The starting design is a nanobody against an iron chaperone from an unclassified Caulobacter.

Target: MVQSTAASVDDFLREVDLERRPALDRLRSLCRETFGADSELMAFGMPAYGDPKAPWIAFNSQKQHIALYAGQGAIERFGDRLGAASCGKGCIRWRRPDRMDFDVIADILADVKARKASGCA

Starting nanobody: EVQLQASGGGLVQAGGSLRLSCAASRSIFSDSISGWYRQAPGKQRELVASIDSDGDTNYPDSVKGRFAISRDNAENTVYLQMNSLKPEDTAVYYCNTLTENMEQFWGQGTQVTVSS

Here is the predicted structure of the unmutated complex.
């Protein structure tokens, strides 16, 4: 759902399809572990992490896919490890939750954190 | 730099319609999440419509069935069609877009006033 009206990430996850919820829960856990639970908020209608005024990461459950908004740099650096995913200019999309490679996702999140903390994007 | 220009507001009687436009200074909407927000005096800004790059839309219950967001990529414009307007729809309306690189752009507000 694009730009959910949910007030919290907990409420957002109650809205998503049950078949996607385990993968989205795991994605949430990785984001919280990487960026800190205190950085978690709803922004742009999506769970978001990093800076509350300019989040570094967001994810969503959209009609046809799970989307991770990680930025163009992450796509360029990790594109060869994202086999089954469909990549846009700054968004990684999976039609099937079972094709999400959470080791690659964890590496992407760590890379985004490291670059945003240094001021490199 | 992207600039968004929101327009189409005005004074309208309850039950009437208005169409808001949000024009971008360059091609941005095809790869973005775009939305319309409104803010009434003394209230927080709230989302009233959104559209993603695939054309999927979302609306809060307060406007669902009355408002429709659309996008024309060739004209670099996002629209909000507002029908069956009520006095409680009176607010300043803002358009917003979010790129896949998490860059956010806001338009200037346009006033919508619905008289009873």
């Amino acid at each position: 759902m694009v730009q959910s009206t949910a007030a919290s990430v907990d409420d957002f996850l109650r809205e998503v399809d049950l078949e996607r919820r385990p993968a989205l829960d795991r994605l949430r856990s990785l984001c919280r572990e990487t960026f800190g639970a205190d950085s978690e908020l709803m922004a742009f209608g999506m769970p978001a992490y990093g800076d509350p005024k300019a989040p570094w990461i967001a994810f969503n459950s959209q009609k046809q896919h799970i989307a991770l908004y990680a930025g163009q740099g992450a796509i360029e650096r990790f594109g060869d490890r994202l086999g089954a995913a469909s990549c846009g200019k700054g968004c990684i999309r999976w039609r099937r939750p079972d094709r999400m490679d959470f080791d690659v996702i964890a590496d992407i999140l760590a890379d985004v954190k490291a670059r945003k903390a240094s001021g490199c994007a | 730099e992207v600039q968004l220009q929101a327009s189409g507001g005005g004074l309208v009687q309850a039950g009437g319609s208005l169409r808001l436009s949000c024009a971008a200074s360059r091609s941005i909407f095809s790869d973005s999440i775009s939305g319309w927000y409104r803010q009434a005096p003394g209230k927080q800004r709230e989302l009233v419509a959104s559209i993603d790059s695939d054309g999927d839309t979302n609306y809060p219950d307060s406007v669902k069935g009355r408002f429709a967001i659309s996008r024309d990529n060739a004209e670099n414009t996002v629209y909000l069609q507002m029908n069956s307007l009520k006095p409680e729809d009176t607010a300043v309306y803002y358009c917003n877009t979010l790129t896949e690189n998490m860059e956010q752009f806001w338009g200037q507000g346009t006033q919508v006033t619905v008289s009873s």

Numbering is sequential along each chain, not by an antibody scheme. All structures and binding outcomes here are computed predictions, not measurements.

The binder's CDR3 lies across target Phe44 and Tyr69, with Glu100 forming a salt bridge to target Arg93. In CDR1, Asp31 pairs with target Lys89, and Ile33 meets target Gln3, Met46 and Tyr69. CDR2 rests mainly against the target's N-terminus. Each mutant is built on, and compared with, the best design so far.

## Mutant 1

Q: Is predicted complex formation favoured or disfavoured by glycine 35 to aspartate, aspartate 54 to proline and leucine 98 to arginine?

A: Strongly disfavoured. No reliable docking emerges. Leu98 lay against target Phe44 and Gly35 grazed target Gln3, so burying charges there may be costly, though no replacement is tested alone.

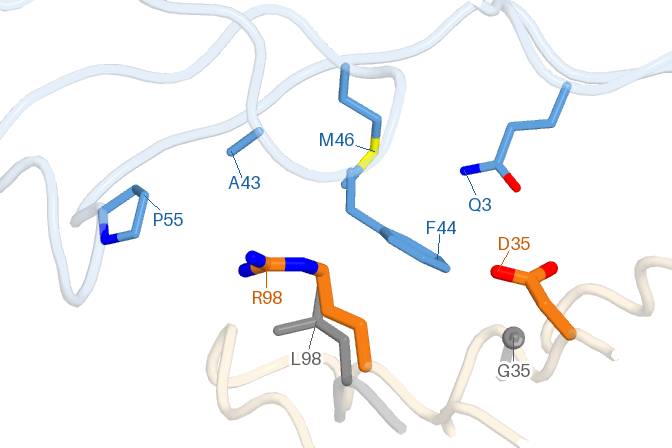
Leucine 98 to arginine and glycine 35 to aspartate near target Gln3 and Phe44, with old side chains gray, new ones orange and target residues blue. Each close-up shows one of several predicted models, with close polar atoms joined by dashes; only those that persist from model to model count as bonds in the text.

## Mutant 2

Q: Would aspartate 52 to asparagine hurt binding?

A: No, the model suggests no real effect. Both CDR2 side chains touch target Val2, so the charge seems dispensable. Asp52 stays.

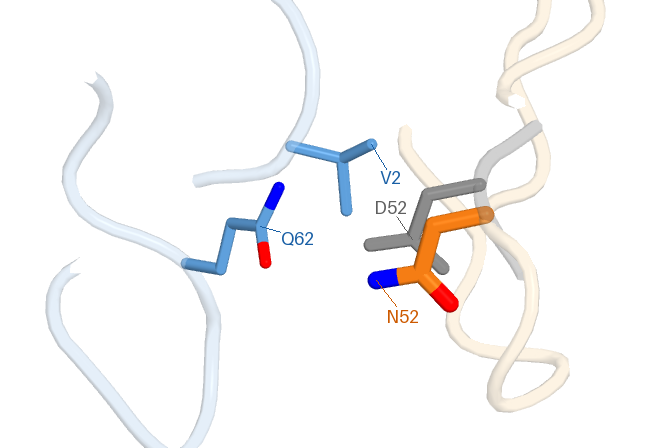
Aspartate 52 to asparagine beside target Val2 and Gln62.

## Mutant 3

Q: True or false: aspartate 52 to threonine, threonine 57 to arginine and asparagine 58 to valine would favour binding.

A: False; predicted binding weakens. Thr52 reaches target Met1, but Arg57 finds no lasting partner. Valine cannot reproduce Asn58's hydrogen bonding to the backbone of target Val2 and Gln3, one plausible cost.

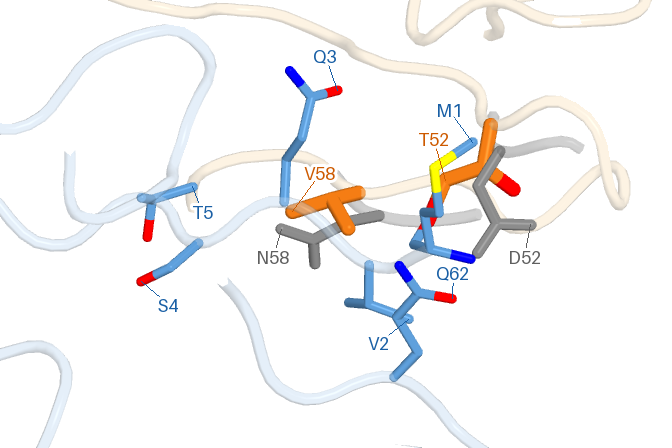
Asparagine 58 to valine and aspartate 52 to threonine near target Met1, Val2 and Gln3.

## Mutant 4

Q: Do serine 53 to proline, aspartate 56 to glutamate and glutamate 100 to proline favour or disfavour the predicted complex?

A: They favour it strongly, and all three are kept. The binder repositions. Position 100 gives up its salt bridge to target Arg93 and now bonds backbone to backbone with target Gln72. The longer Glu56 reaches target Gln62 and hydrogen-bonds to the target's Lys63 backbone, while binder Ile33 and Tyr37 engage target Phe44. The prolines may stiffen their loops, but credit belongs to the set.

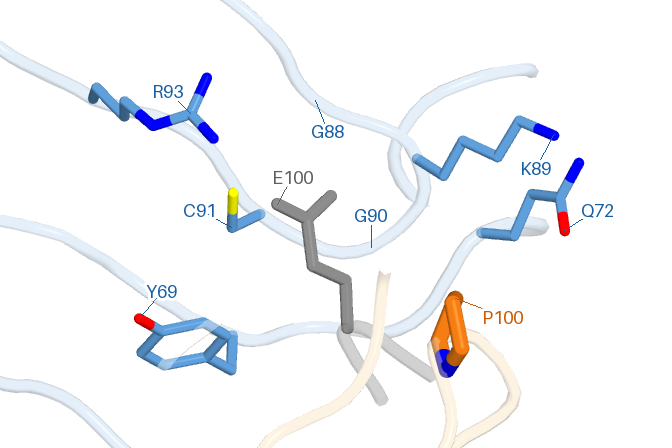
Glutamate 100 to proline near target Gln72, Lys89 and Arg93.

## Mutant 5

Q: Would threonine 57 to tyrosine, threonine 97 to tryptophan and methionine 102 to tyrosine hurt binding?

A: Yes, they are predicted to hurt badly. The model cannot place the binder with confidence. Flexible Met102 fitted against target Ile57, Tyr69 and Gly71, and both threonines were peripheral. Any of the three aromatics might be too bulky.

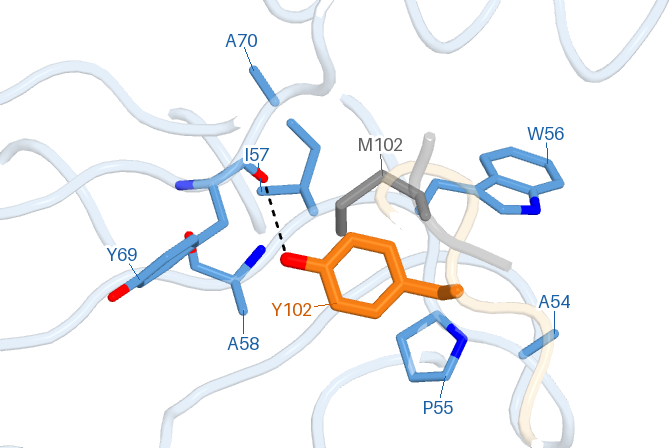
Methionine 102 to tyrosine near target Ile57 and Tyr69.

## Mutant 6

Q: True or false: glutamine 104 to serine would favour binding.

A: False; it is expected to weaken binding greatly. Serine keeps the hydrogen bond to the target's Lys53 backbone but trades target Phe44 for Ala54. Glutamine's length probably helps cover that ring.

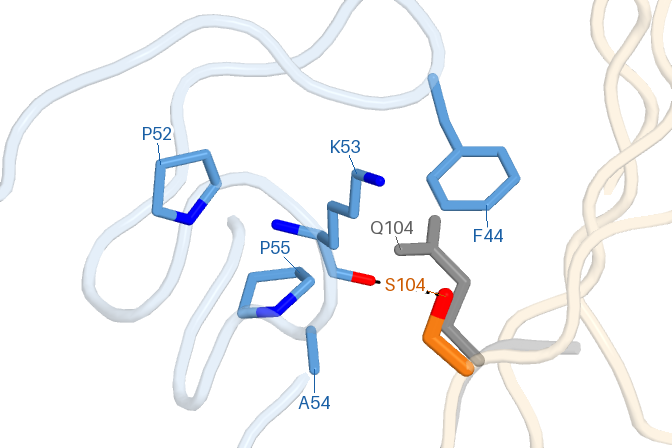
Glutamine 104 to serine near target Phe44, Lys53 and Ala54.

## Mutant 7

Q: Is predicted complex formation favoured or disfavoured by serine 50 to glutamate?

A: Neither; it is about the same. Ser50 touched target Phe44, whereas glutamate bonds to the backbone of target Val2 and Gln3. The binder shifts, parting its Asp31 from target Lys89 and its Ile33 from target Phe44. Gains and losses seem to cancel, and Ser50 stays.

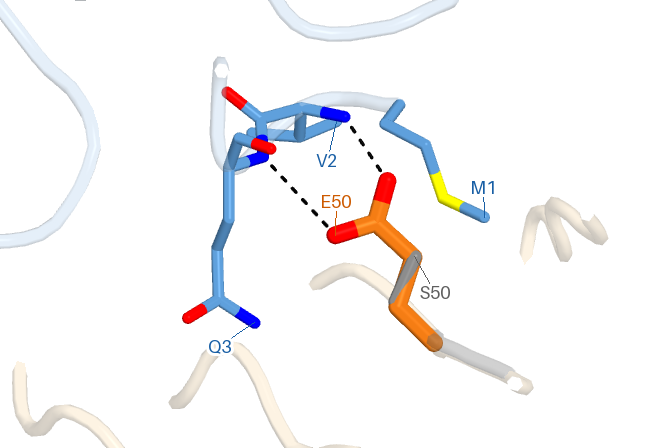
Serine 50 to glutamate near target Met1, Val2 and Gln3, with the old binder laid onto the new pose.

## Mutant 8

Q: Would serine 50 to aspartate, aspartate 54 to glutamate and threonine 97 to valine hurt binding?

A: Yes, they are predicted to hurt. Asp50 mimics Glu50, and the binder shifts similarly. In addition, position 54 swaps a salt bridge with target Arg93 for a hydrogen bond to target His65, and Val97 drifts from target Phe44. These extra changes may tip the balance.

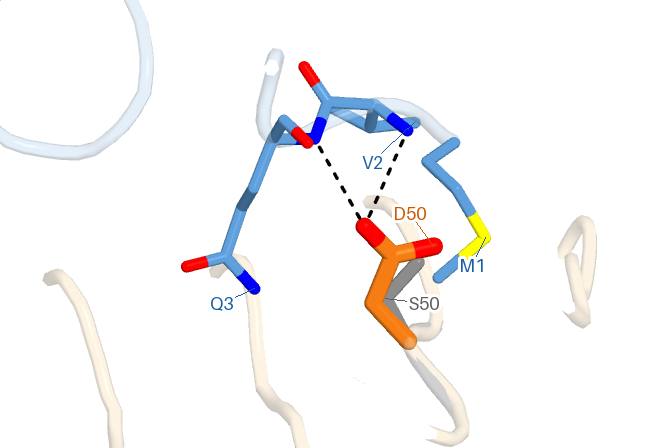
Serine 50 to aspartate near target Met1, Val2 and Gln3, with the old binder laid onto the new pose.

## Mutant 9

Q: True or false: isoleucine 33 to proline would favour binding.

A: False; here it disfavours modelled binding. Isoleucine spanned target Phe44, Met46 and Tyr69, but proline reaches only Tyr69, and binder Tyr37 loses its bond to the Phe44 backbone. The smaller residue seems to leave this hydrophobic patch underfilled.

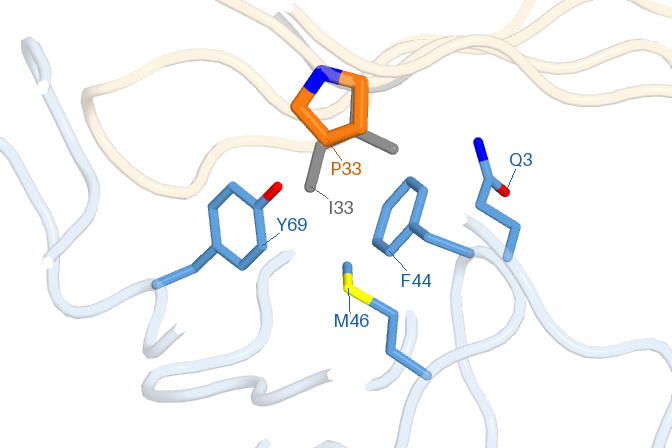
Isoleucine 33 to proline near target Phe44, Met46 and Tyr69.

## Mutant 10

Q: Does threonine 97 to tyrosine favour or disfavour the predicted complex?

A: It strongly disfavours it. Both residues merely brush target Phe44, and binder Met102 loses target Gly71. The ring may disturb CDR3's shape, but the contacts do not explain so large a drop.

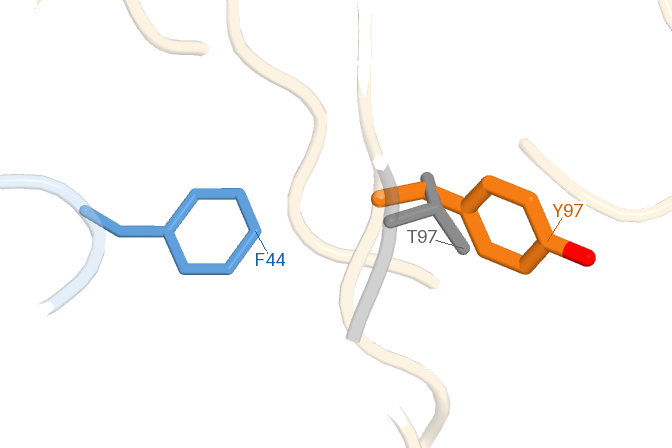
Threonine 97 to tyrosine near target Phe44.

## Mutant 11

Q: Would isoleucine 33 to leucine hurt binding?

A: Yes, it is predicted to hurt severely. Leucine meets the same target residues, yet binder Leu98 loses target Pro55 and binder Met102 loses target Gly71. Different branching may unsettle CDR3, so hydrophobicity alone seems insufficient.

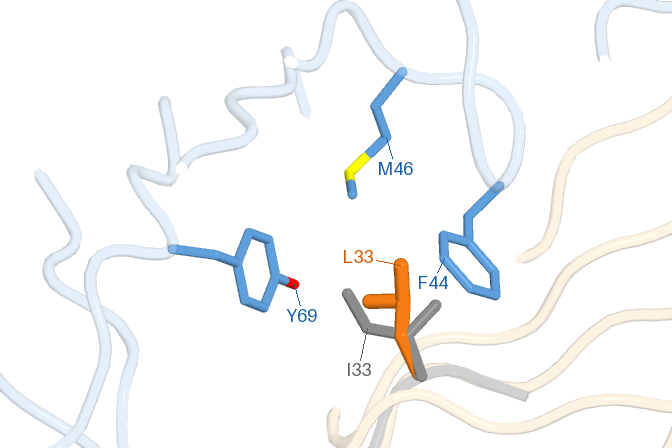
Isoleucine 33 to leucine beside target Phe44, Met46 and Tyr69.

## Mutant 12

Q: True or false: serine 50 to tryptophan would favour binding.

A: False; expected binding falls sharply. Tryptophan meets target Gln3 instead of Phe44, and the same CDR3 contacts with target Pro55 and Gly71 vanish. The rigid ring is probably too large for this spot.

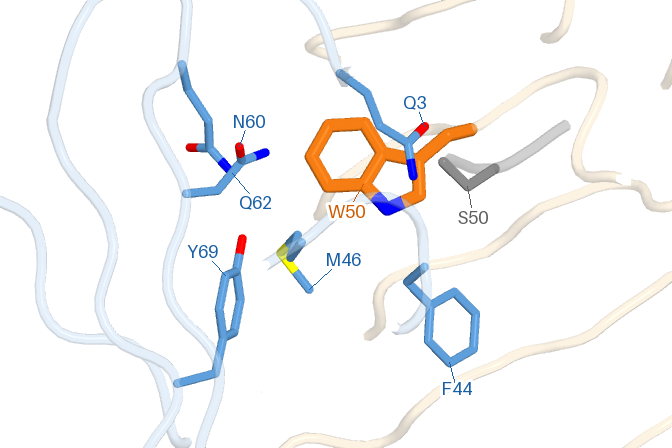
Serine 50 to tryptophan near target Gln3 and Phe44.

## Mutant 13

Q: Is predicted complex formation favoured or disfavoured by aspartate 31 to glycine, aspartate 54 to asparagine and glutamate 56 to aspartate?

A: Strongly disfavoured. Gly31 cannot form the salt bridge to target Lys89, Asn54 keeps only a hydrogen bond to target Arg93, and the shorter Asp56 loses target Gln62 and Lys63. These polar losses probably add up.

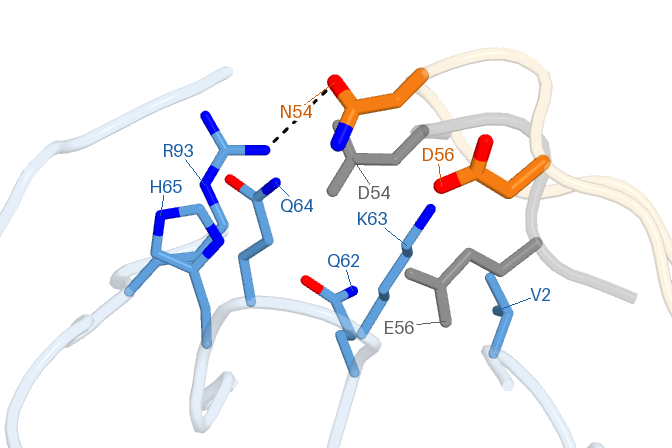
Glutamate 56 to aspartate and aspartate 54 to asparagine near target Gln62, Lys63 and Arg93.

## Mutant 14

Q: Would aspartate 52 to phenylalanine hurt binding?

A: No, it should help, according to the model, and Phe52 is kept. A hydrogen bond to target Gln62 gives way to ring contacts with target Met46 and Tyr69. Covering this nonpolar surface apparently outweighs binder Asp54 losing its salt bridge and binder Ile33 losing target Met46.

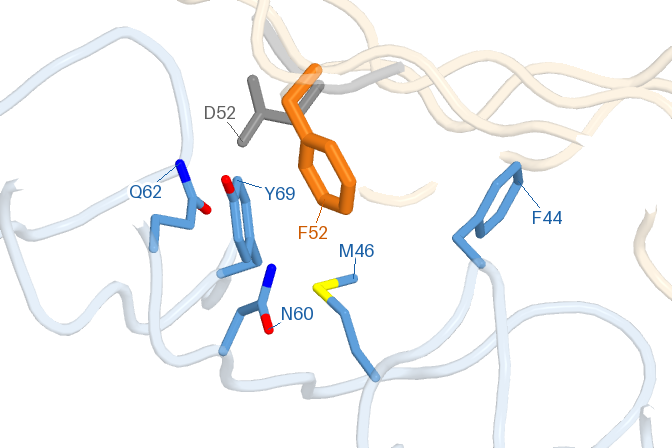
Aspartate 52 to phenylalanine near target Met46, Gln62 and Tyr69.

## Mutant 15

Q: True or false: proline 100 to serine would favour binding.

A: False; predicted binding is essentially unaffected. Serine keeps the backbone bond to target Gln72 and the contact with target Lys89, and adds side-chain bonding to Gln72. The ring thus seems inessential, though Pro100 stays.

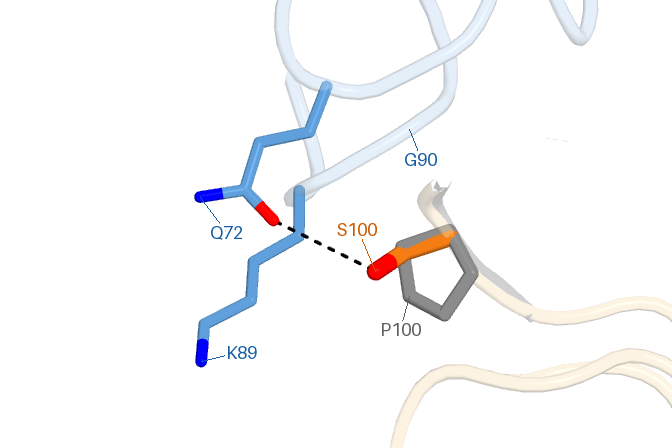
Proline 100 to serine beside target Gln72 and Lys89.

## Mutant 16

Q: Do aspartate 31 to phenylalanine, glycine 35 to histidine and proline 100 to serine favour or disfavour the predicted complex?

A: They strongly disfavour it. No dependable arrangement is found. Ser100 alone was tolerated, so suspicion falls on Phe31, which cannot pair with target Lys89's charge, and His35, which may crowd target Phe44.

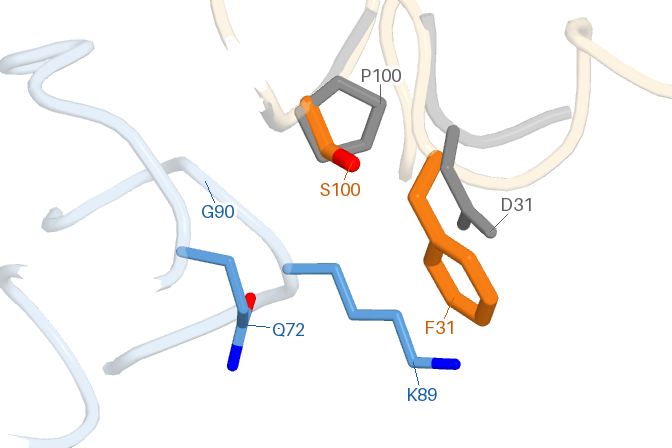
Proline 100 to serine and aspartate 31 to phenylalanine near target Gln72 and Lys89.

## Mutant 17

Q: With Phe52 in the binder, would isoleucine 33 to proline hurt binding?

A: No, it is predicted to help, and Pro33 is kept. Proline touches target Phe44, Met46 and Tyr69, where isoleucine had lost Met46. Binder Pro53 takes over from Phe52 against target Tyr69. Mutant 9 differs only at position 52, so compact proline seems to suit a patch that phenylalanine already partly fills.

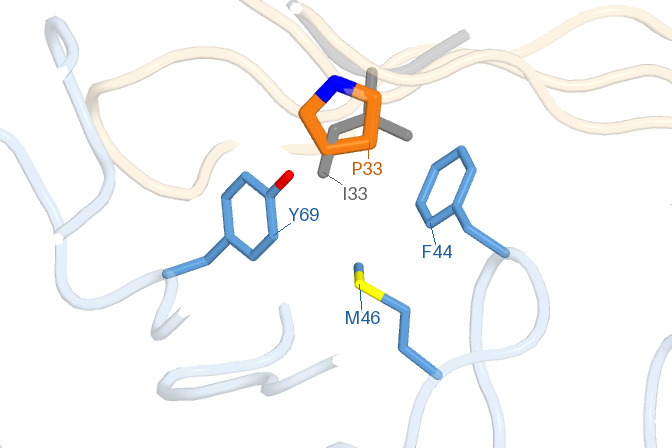
Isoleucine 33 to proline beside target Phe44, Met46 and Tyr69.

## What this target wants

Mutant 17 is the best design overall, carrying Pro33, Phe52, Pro53, Glu56 and Pro100. It is predicted to bind far better than the start, with a confidently modelled interface.

Final nanobody: EVQLQASGGGLVQAGGSLRLSCAASRSIFSDSPSGWYRQAPGKQRELVASIFPDGETNYPDSVKGRFAISRDNAENTVYLQMNSLKPEDTAVYYCNTLTPNMEQFWGQGTQVTVSS

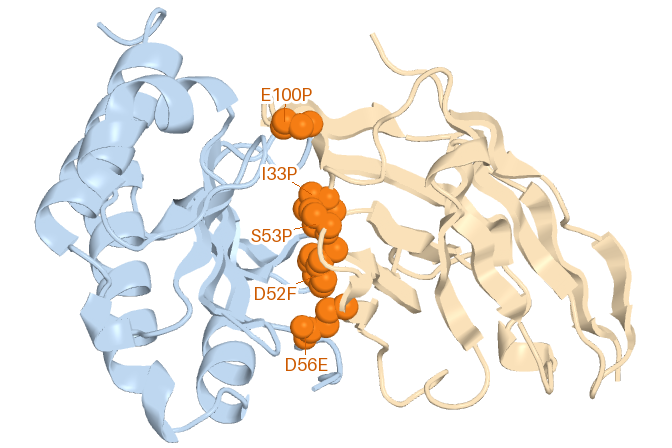
The final complex, with the target pale blue, the binder pale orange and side chains that differ from the start as orange spheres.

The predictions favour close, shape-matched coverage of target Phe44, Met46 and Tyr69. On the binder, that means an aromatic at 52 paired with compact proline at 33, hydrophobic Leu98 and Met102, and the reach of Gln104.

Around this core, they favour polar binder residues: Asp31 beside target Lys89, Glu56 reaching target Lys63, and Tyr37 and Asn58 bonding to the target's backbone. Position 100 accepts proline or serine, both bonding through the backbone to target Gln72.

They disfavour bulky rings at binder positions 50 and 97, leucine at 33 (tried only alongside Asp52) and serine at 104. Gly35 is probably best retained, although it was replaced only in combinations.